# Editing a nanobody against lysozyme

Target, lysozyme: MQISAEGLKIIQSAEKFEPKFYYENAHIATVGWGHALTTPAGQLIDYDVFGRAKADQLAREAMQRMFGKQEITVPEADALLTKDLARFVAAVNAVADDKTYQCEFDAMVSMAFNIGTAGFASSAVARLHKAGNRKVGQVSMSALSAAAKNKASPTDIKIAFVRWSNVNGAYSLGLFRRRLAEIMVYGGMKAEDALKTAWSFKG

Starting nanobody, numbered sequentially along the chain: QWQLVESGGGLVQAGGSLRLSCTASGFPFSKYNLGWYRQTAGNEREWVAFISNGGNIEYADSVKGRFTISRDNAKNTVYLQMNSLKPEDTAVYYCAADRPRYGPPSWGQGTPVTVSS

Structure prediction before any mutation:
């Protein structure tokens, strides 16, 4: 299967378009829809590794090497995102079957993109989906917030998603809202409506 | 230079315990997901345990209740405490470091574990 426009809306809502390189929260030089810049040897340009001045130089060199310029367009960022998604699509295809709905696939690709292929493959989301335990049912945002904060046992696909709401060991409302949007899309809601509903949750 | 170095493997009797360590250098360890895998001759690597940079822990069913994964970000080290070992646990054990969204995982060289009956 391939990601659809609905899955791309979740990712693009979370990643925000940036035409010039910037350092994301983990200090990686990044551009477009969250594309990580690398050295020619494929090493991430992390200013904790290189120092800020060297990382800036490496990032400018990567931009020149890839694009011949320091500012990219939305179409160029879209092409990067499509290329970057290939391994996450593959990771989700490893648990998908002929009964997997497009909306389920899209939500799982969005999650895998955020938590990594190893994280997704090891997750209760992957395990429950592969086992056929795919019913979303009613979504209670306050109950799911409590389940995420209490690290509730992931016996349900919704709880399995919201278990992935931490940054540096601490609960993140932003990640929780992303998991909520992914749950609602997994259950068949349109991405635009799922995003509006999830971001209405104040925590 | 990125490096992952496993240690703590060896020969142990069934029912015994081992603690594997994997020490990282050359990268910001706290940003990475860590995992343990194992491989027997002629087979694919089998996932054993996972710990995310955010604190999520998962185990393969075959090791639940016997193995414990942990990490010490101050020492750049991930551990696998292996209790109640069985001959079926005999394998070369590898650690892996994966940064979410970025690149394929990096692997260590492996540490052999032999569980005698």
């Amino acid at each position: 299967m391939q990601i659809s426009a609905e899955g791309l809306k979740i990712i693009q809502s979370a990643e925000k378009f940036e035409p010039k390189f910037y350092y994301e929260n983990a200090h990686i030089a990044t551009v477009g829809w969250g594309h990580a810049l690398t050295t020619p040897a494929g090493q991430l340009i992390d200013y904790d590794v290189f120092g800020r001045a060297k990382a800036d130089q490496l990032a400018r060199e990567a931009m020149q090497r890839m694009f011949g310029k320091q500012e990219i367009t939305v179409p160029e960022a879209d092409a990067l995102l499509t290329k970057d998604l290939a391994r996450f699509v593959a990771a989700v295809n490893a648990v998908a079957d002929d009964k997997t709905y497009q909306c389920e696939f899209d939500a799982m690709v969005s999650m895998a993109f955020n938590i990594g292929t190893a994280g997704f493959a090891s997750s209760a989301v992957a395990r429950l989906h592969k086992a056929g335990n795919r019913k979303v049912g009613q979504v209670s945002m306050s109950a799911l917030s409590a389940a995420a904060k209490n690290k509730a046992s992931p016996t349900d696909i919704k709880i399995a998603f919201v278990r992935w709401s931490n940054v540096n060991g601490a609960y993140s409302l932003g990640l929780f809202r992303r998991r909520l949007a992914e749950i609602m899309v997994y259950g068949g809601m349109k991405a635009e409506d799922a995003l509006k509903t999830a971001w209405s949750f104040k925590g | 230079q990125w490096q992952l170095v496993e240690s703590g493997g060896g020969l142990v009797q069934a029912g015994g315990s081992l603690r594997l360590s994997c020490t990282a250098s050359g990268f910001p360890f706290s940003k990475y997901n860590l995992g343990w895998y194992r491989q027997t001759a002629g087979n694919e690597r089998e996932w054993v345990a996972f710990i995310s940079n955010g604190g999520n822990i998962e185990y393969a069913d075959s090791v639940k209740g016997r193995f414990t994964i942990s990490r010490d970000n101050a020492k750049n080290t991930v551990y696998l405490q292996m209790n109640s070992l069985k001959p079926e646990d005999t394998a070369v054990y590898y650690c892996a470091a994966d940064r979410p969204r970025y690149g394929p995982p990096s692997w260590g060289q492996g540490t052999p574990v032999t569980v005698s009956s």

All structures and binding effects described here were predicted by computation, and none was measured in a laboratory.

## Step 1: E58D

Against the target, the E58D form was predicted to perform worse than the reference (the best design so far, here the starting nanobody). In the binder's CDR2, E58 lay against target S122 and formed a salt bridge with target R127. Aspartate kept the charge but lost the bridge and only grazed target S122 and A124. Being one methylene shorter, it probably lacked the reach. The edit was dropped.

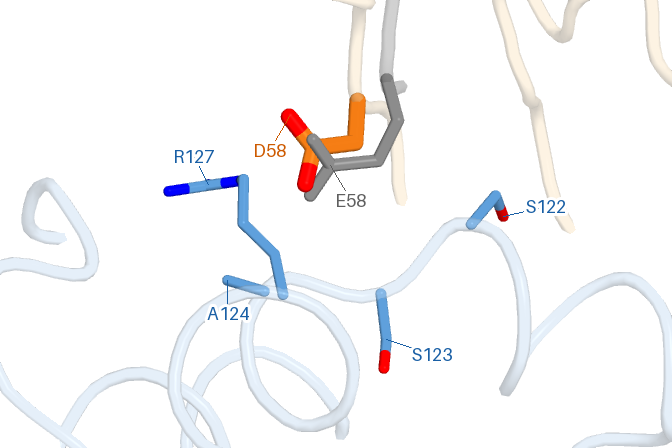
Binder edit E58D, with the old side chain in gray, the new one in orange, and target S122, S123, A124 and R127 in blue. Each close-up shows one of several predicted models, with close polar atoms joined by dashes; the discussion ignores those that don't recur across predictions.

## Step 2: Y102R

Versus the reference, the Y102R variant was predicted to be the weaker binder. Binder Y102, in CDR3, rested its ring on the nonpolar target residues I28, A36 and L44. Arginine left I28, lay along target H35, A36, T38 and L44, and hydrogen-bonded to T38 and the A36 backbone.

Binder G26, P28 and Y32 picked up contacts, but binder R99 lost its hold on target A26, I28 and D46. The gains apparently could not make up for removing the ring and disturbing R99, and tyrosine stayed.

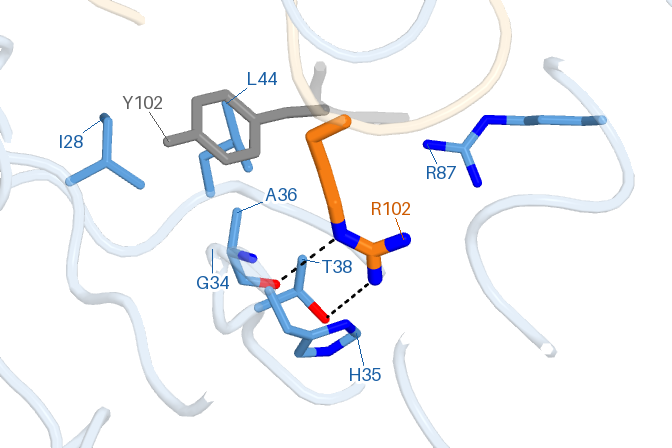
Binder edit Y102R among target I28, H35, A36, T38 and L44.

## Step 3: R101L

As a variant of the reference, R101L was modelled as a weaker binder of the target. Binder R101, in CDR3, formed a salt bridge with target E15, hydrogen-bonded to the target G34 backbone and lay against target F113 and N114, while its own backbone bonded to target R87.

Leucine kept only nonpolar contact with G34 and F113, and the backbone bond to R87 now came from binder G103. This site seemed to need arginine's charged, hydrogen-bonding tip, and the reference was unchanged.

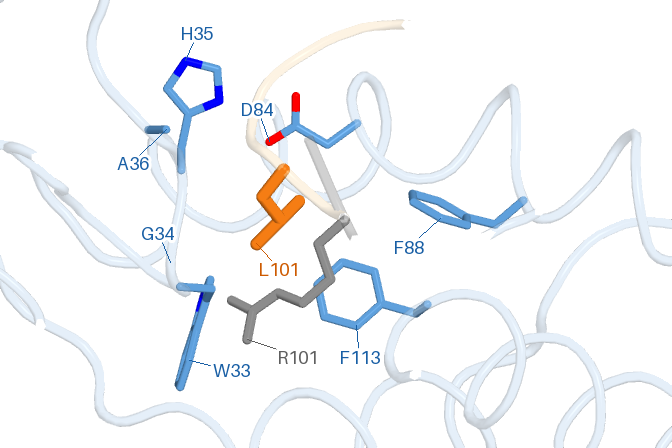
Binder edit R101L with target residues including G34, D84, F88 and F113.

## Step 4: G103A

According to the prediction, G103A made the binder no better or worse at holding the target. Binder G103, in CDR3, only brushed target R87, and alanine made no lasting contact. An added methyl group appeared to be tolerated without contributing anything, so glycine remained.

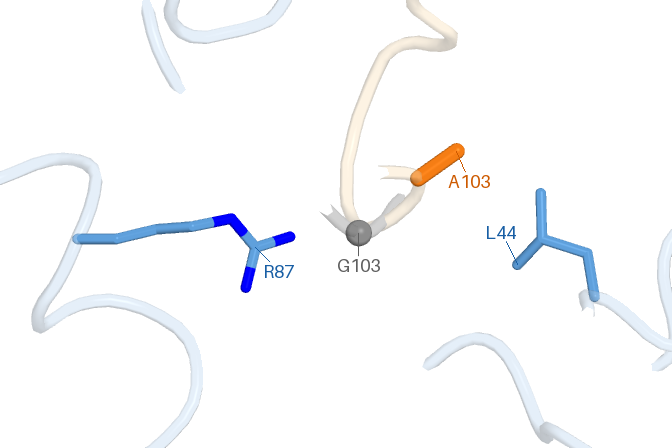
Binder edit G103A with target L44 and R87.

## Step 5: S52R

The computed effect of S52R on binding was strongly negative. The binder's small S52, in CDR2, sat against target W164. With arginine, the complex could not be modelled reliably, so there were no new contacts to read. A long, charged side chain may simply have had no room beside the tryptophan. The edit was discarded.

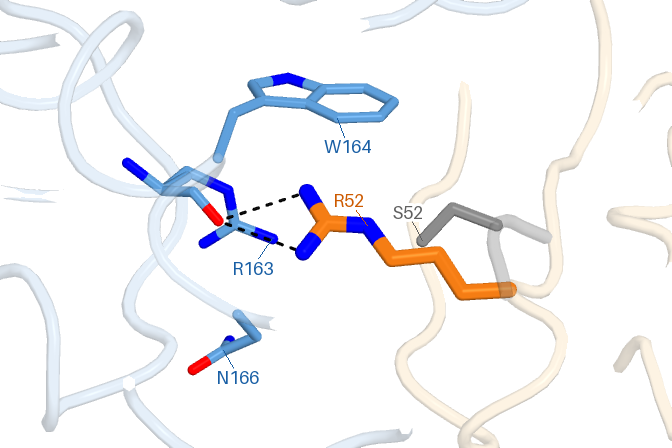
Binder edit S52R with target R163, W164 and N166.

## Step 6: R101F

The R101F variant, built from the reference, was predicted to be a far weaker binder, and its placement on the target was too uncertain to interpret. Phenylalanine could supply neither arginine's salt bridge to target E15 nor a side-chain hydrogen bond to target G34. Leucine shared those limits, so the larger penalty may have come from the broad, rigid ring. Arginine was retained.

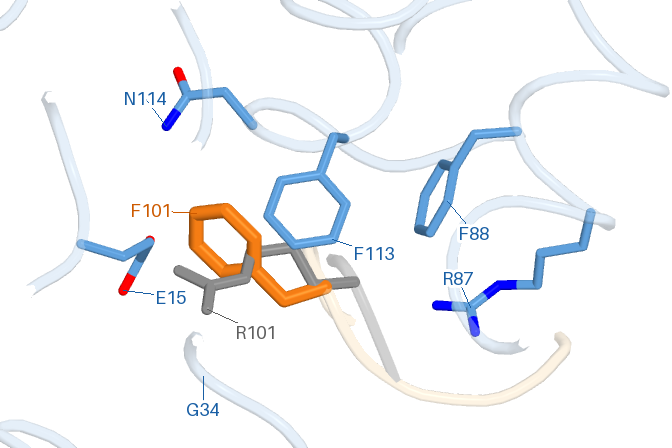
Binder edit R101F with target E15, G34, R87, F88, F113 and N114.

## Step 7: P105T

Against the target, the P105T form was predicted to perform better than the reference. Neither proline nor threonine at this CDR3 position touched the target steadily, and the only contact change was that binder P28 left target V49. The contacts did not explain the gain, though removing proline's backbone constraint may have helped the loop settle. This variant became the reference.

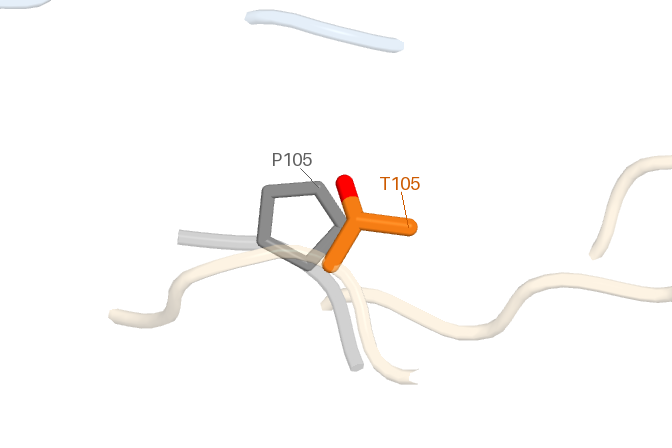
Binder edit P105T, with no target residue near enough to draw.

## Step 8: S52N

Versus the new reference, the S52N variant was expected to bind more weakly. Asparagine met target W164 just as serine had, and binder P28 regained target V49, so no lost contact accounted for the result. Taken with S52R, it suggested that the space beside W164 suited a small side chain. Serine stayed.

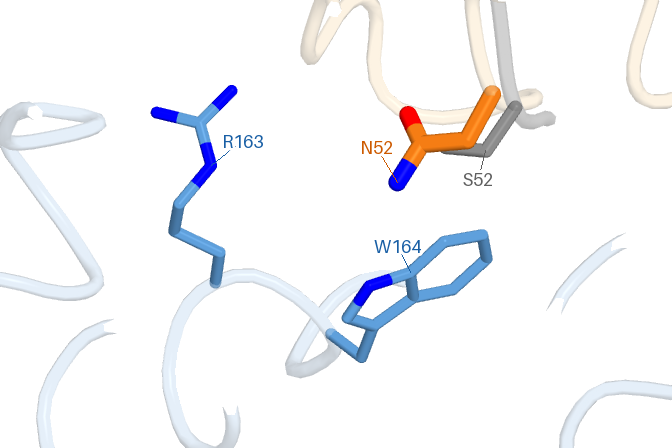
Binder edit S52N with target R163 and W164.

## Step 9: E58Y

As a variant of the reference, E58Y was computed to be a much weaker binder. Binder E58 lay against target S122 and S123 and paired with target R127. Tyrosine spread over target S122, S123, A124 and W164 but gave up the salt bridge, and binder F50 lost touch with target A118. Wider contact apparently did not offset the missing charge and the disturbed neighbor. The edit was not kept.

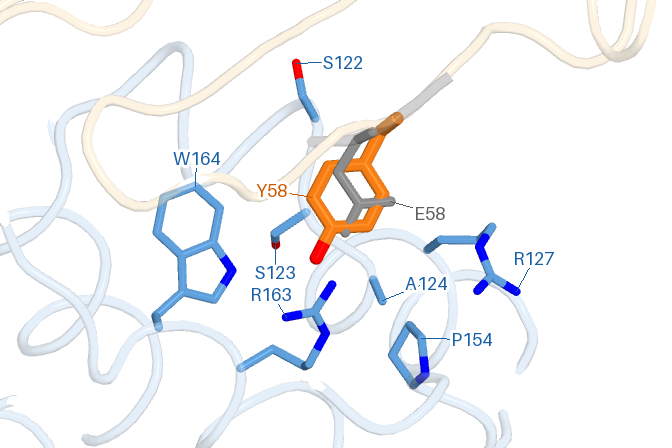
Binder edit E58Y among target S122, S123, A124, R127 and W164.

## Step 10: N33D

According to the prediction, N33D made the binder better at holding the target. Binder N33, in CDR1, hydrogen-bonded to the backbone of target I115, whereas aspartate only skimmed that residue. The contacts therefore offered no reason for the improvement, although a negative charge might have suited this arginine-rich target surface at longer range. The reference now carried N33D+P105T.

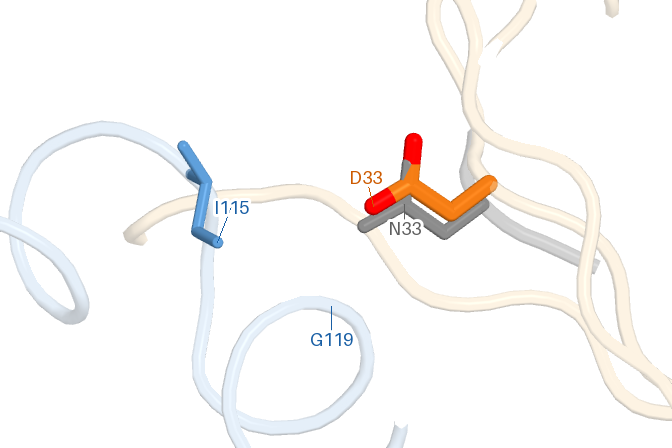
Binder edit N33D with target I115 and G119.

## Step 11: F50Y

The predicted effect of F50Y on binding was neutral. Binder F50, in CDR2, covered target A118, G119, S122 and W164. Tyrosine preserved these contacts and added a hydrogen bond to the G119 backbone. That bond may only have repaid the cost of taking the hydroxyl out of water. Phenylalanine remained in the reference.

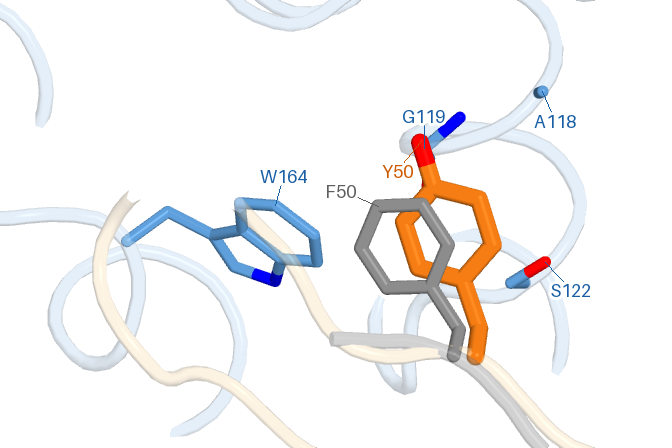
Binder edit F50Y with target A118, G119, S122 and W164.

## Step 12: E58D

The E58D variant was built again, this time from the N33D+P105T reference, and was predicted to be the weaker binder. Here aspartate held the salt bridge to target R127 but lost glutamate's contact with target S122 and S123. Charge alone thus seemed insufficient, and in both backgrounds the shorter side chain gave up close contact with S122. Glutamate stayed.

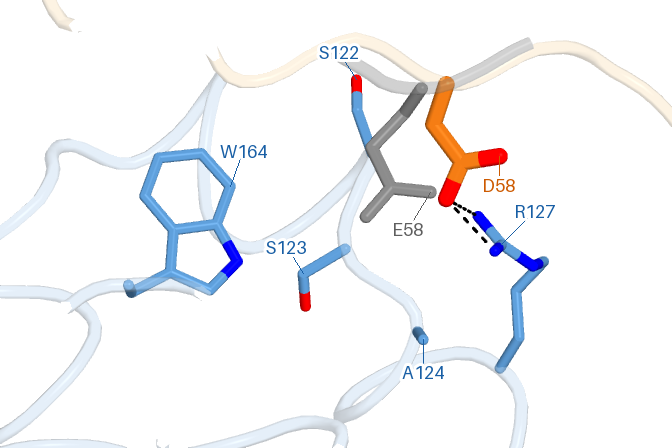
Binder edit E58D with target S122, S123, A124, R127 and W164.

## Step 13: T105D

Against the target, the T105D form performed worse than the reference in the prediction. Neither residue made steady contact with the target, which left the loss unexplained. As with P105T, an indirect effect on the shape of CDR3 was possible, with neutral, branched threonine suiting the loop better than aspartate. Threonine was kept.

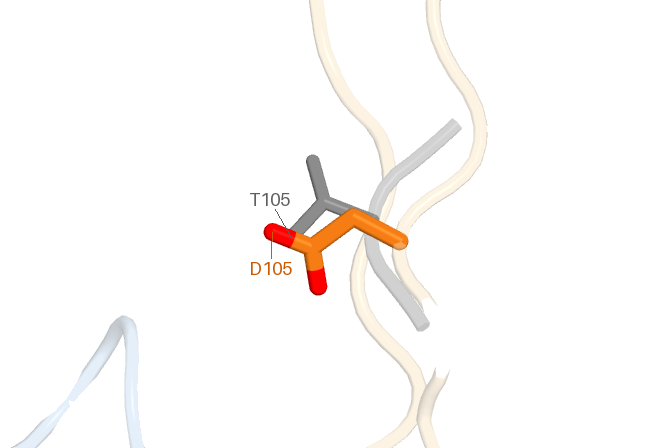
Binder edit T105D, with no target residue close enough to show.

## Step 14: P100G

Versus the reference, the P100G variant was predicted to be the stronger binder. Proline and glycine alike only grazed target I115 and G116. Elsewhere, binder D98 lost contact with target A118, and binder R101 came near the similarly charged target R178, neither an obvious benefit.

The contacts did not account for the gain, but a flexible glycine between binder R99 and R101 may have eased strain in CDR3. The reference became N33D+P100G+P105T.

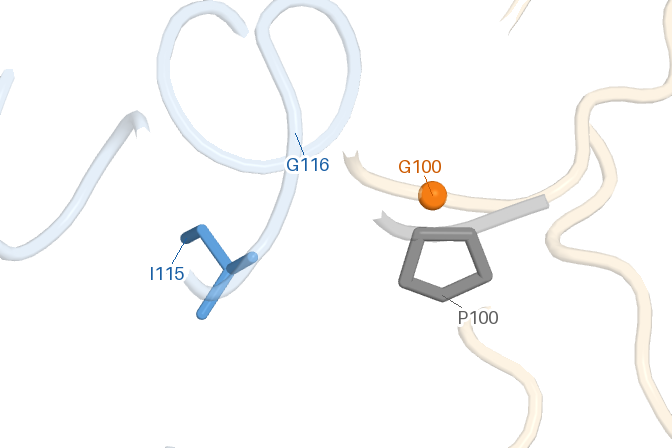
Binder edit P100G with target I115 and G116.

## Step 15: G103E

As a variant of the reference, G103E was modelled as a weaker binder of the target. Glycine's faint contact with target R87 gave way to glutamate lying against target L44, with no salt bridge to R87. Since alanine had been tolerated, the likely problem was greater bulk or an unpaired charge beside a nonpolar residue. The edit was dropped.

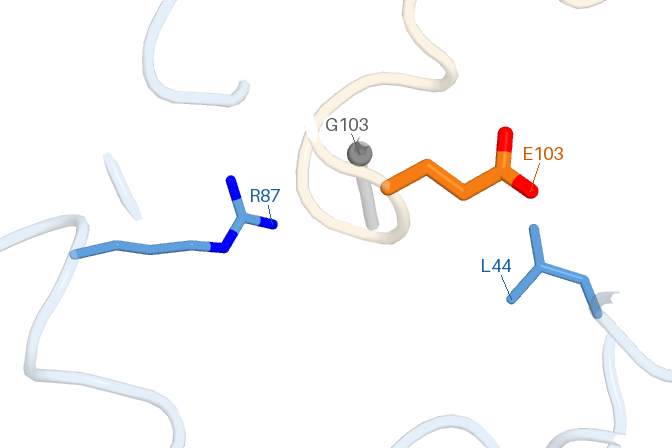
Binder edit G103E with target L44 and R87.

## The final design and what the target favored

The best design was N33D+P100G+P105T, which was predicted to bind far better than the starting nanobody and had a confidently modelled interface.

Final sequence: QWQLVESGGGLVQAGGSLRLSCTASGFPFSKYDLGWYRQTAGNEREWVAFISNGGNIEYADSVKGRFTISRDNAKNTVYLQMNSLKPEDTAVYYCAADRGRYGPTSWGQGTPVTVSS

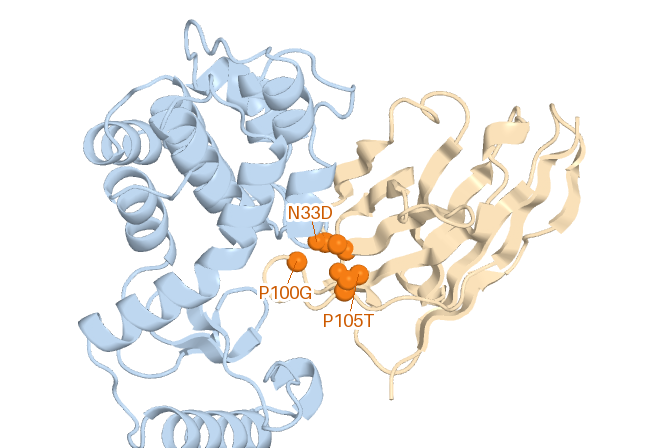
The whole final complex, with the target in pale blue, the binder in pale orange and the side chains that differ from the start as orange spheres.

In CDR3, binder R99, R101 and Y102 carried the interface. The predictions favored arginine at 101, reaching target E15 and G34, and the aromatic tyrosine at 102, over target I28, A36 and L44. Binder R99 paired with target D46, and binder K31 in CDR1 with target D46 and D48, though neither was edited.

In CDR2, the predictions favored an aromatic ring at 50 and a small residue at 52, both against target W164, and glutamate at 58 along target S122 and S123. The salt bridge from binder E58 to target R127 was absent from the final model, so its importance remained uncertain.

The predicted gains came from binder positions with little direct contact: aspartate at 33, glycine at 100 and threonine at 105. Overall, the predictions favored tuning such positions while preserving the main contacts, and avoiding hydrophobic replacements at 101, arginine at 102, larger residues at 52, aspartate or tyrosine at 58, glutamate at 103 and aspartate at 105.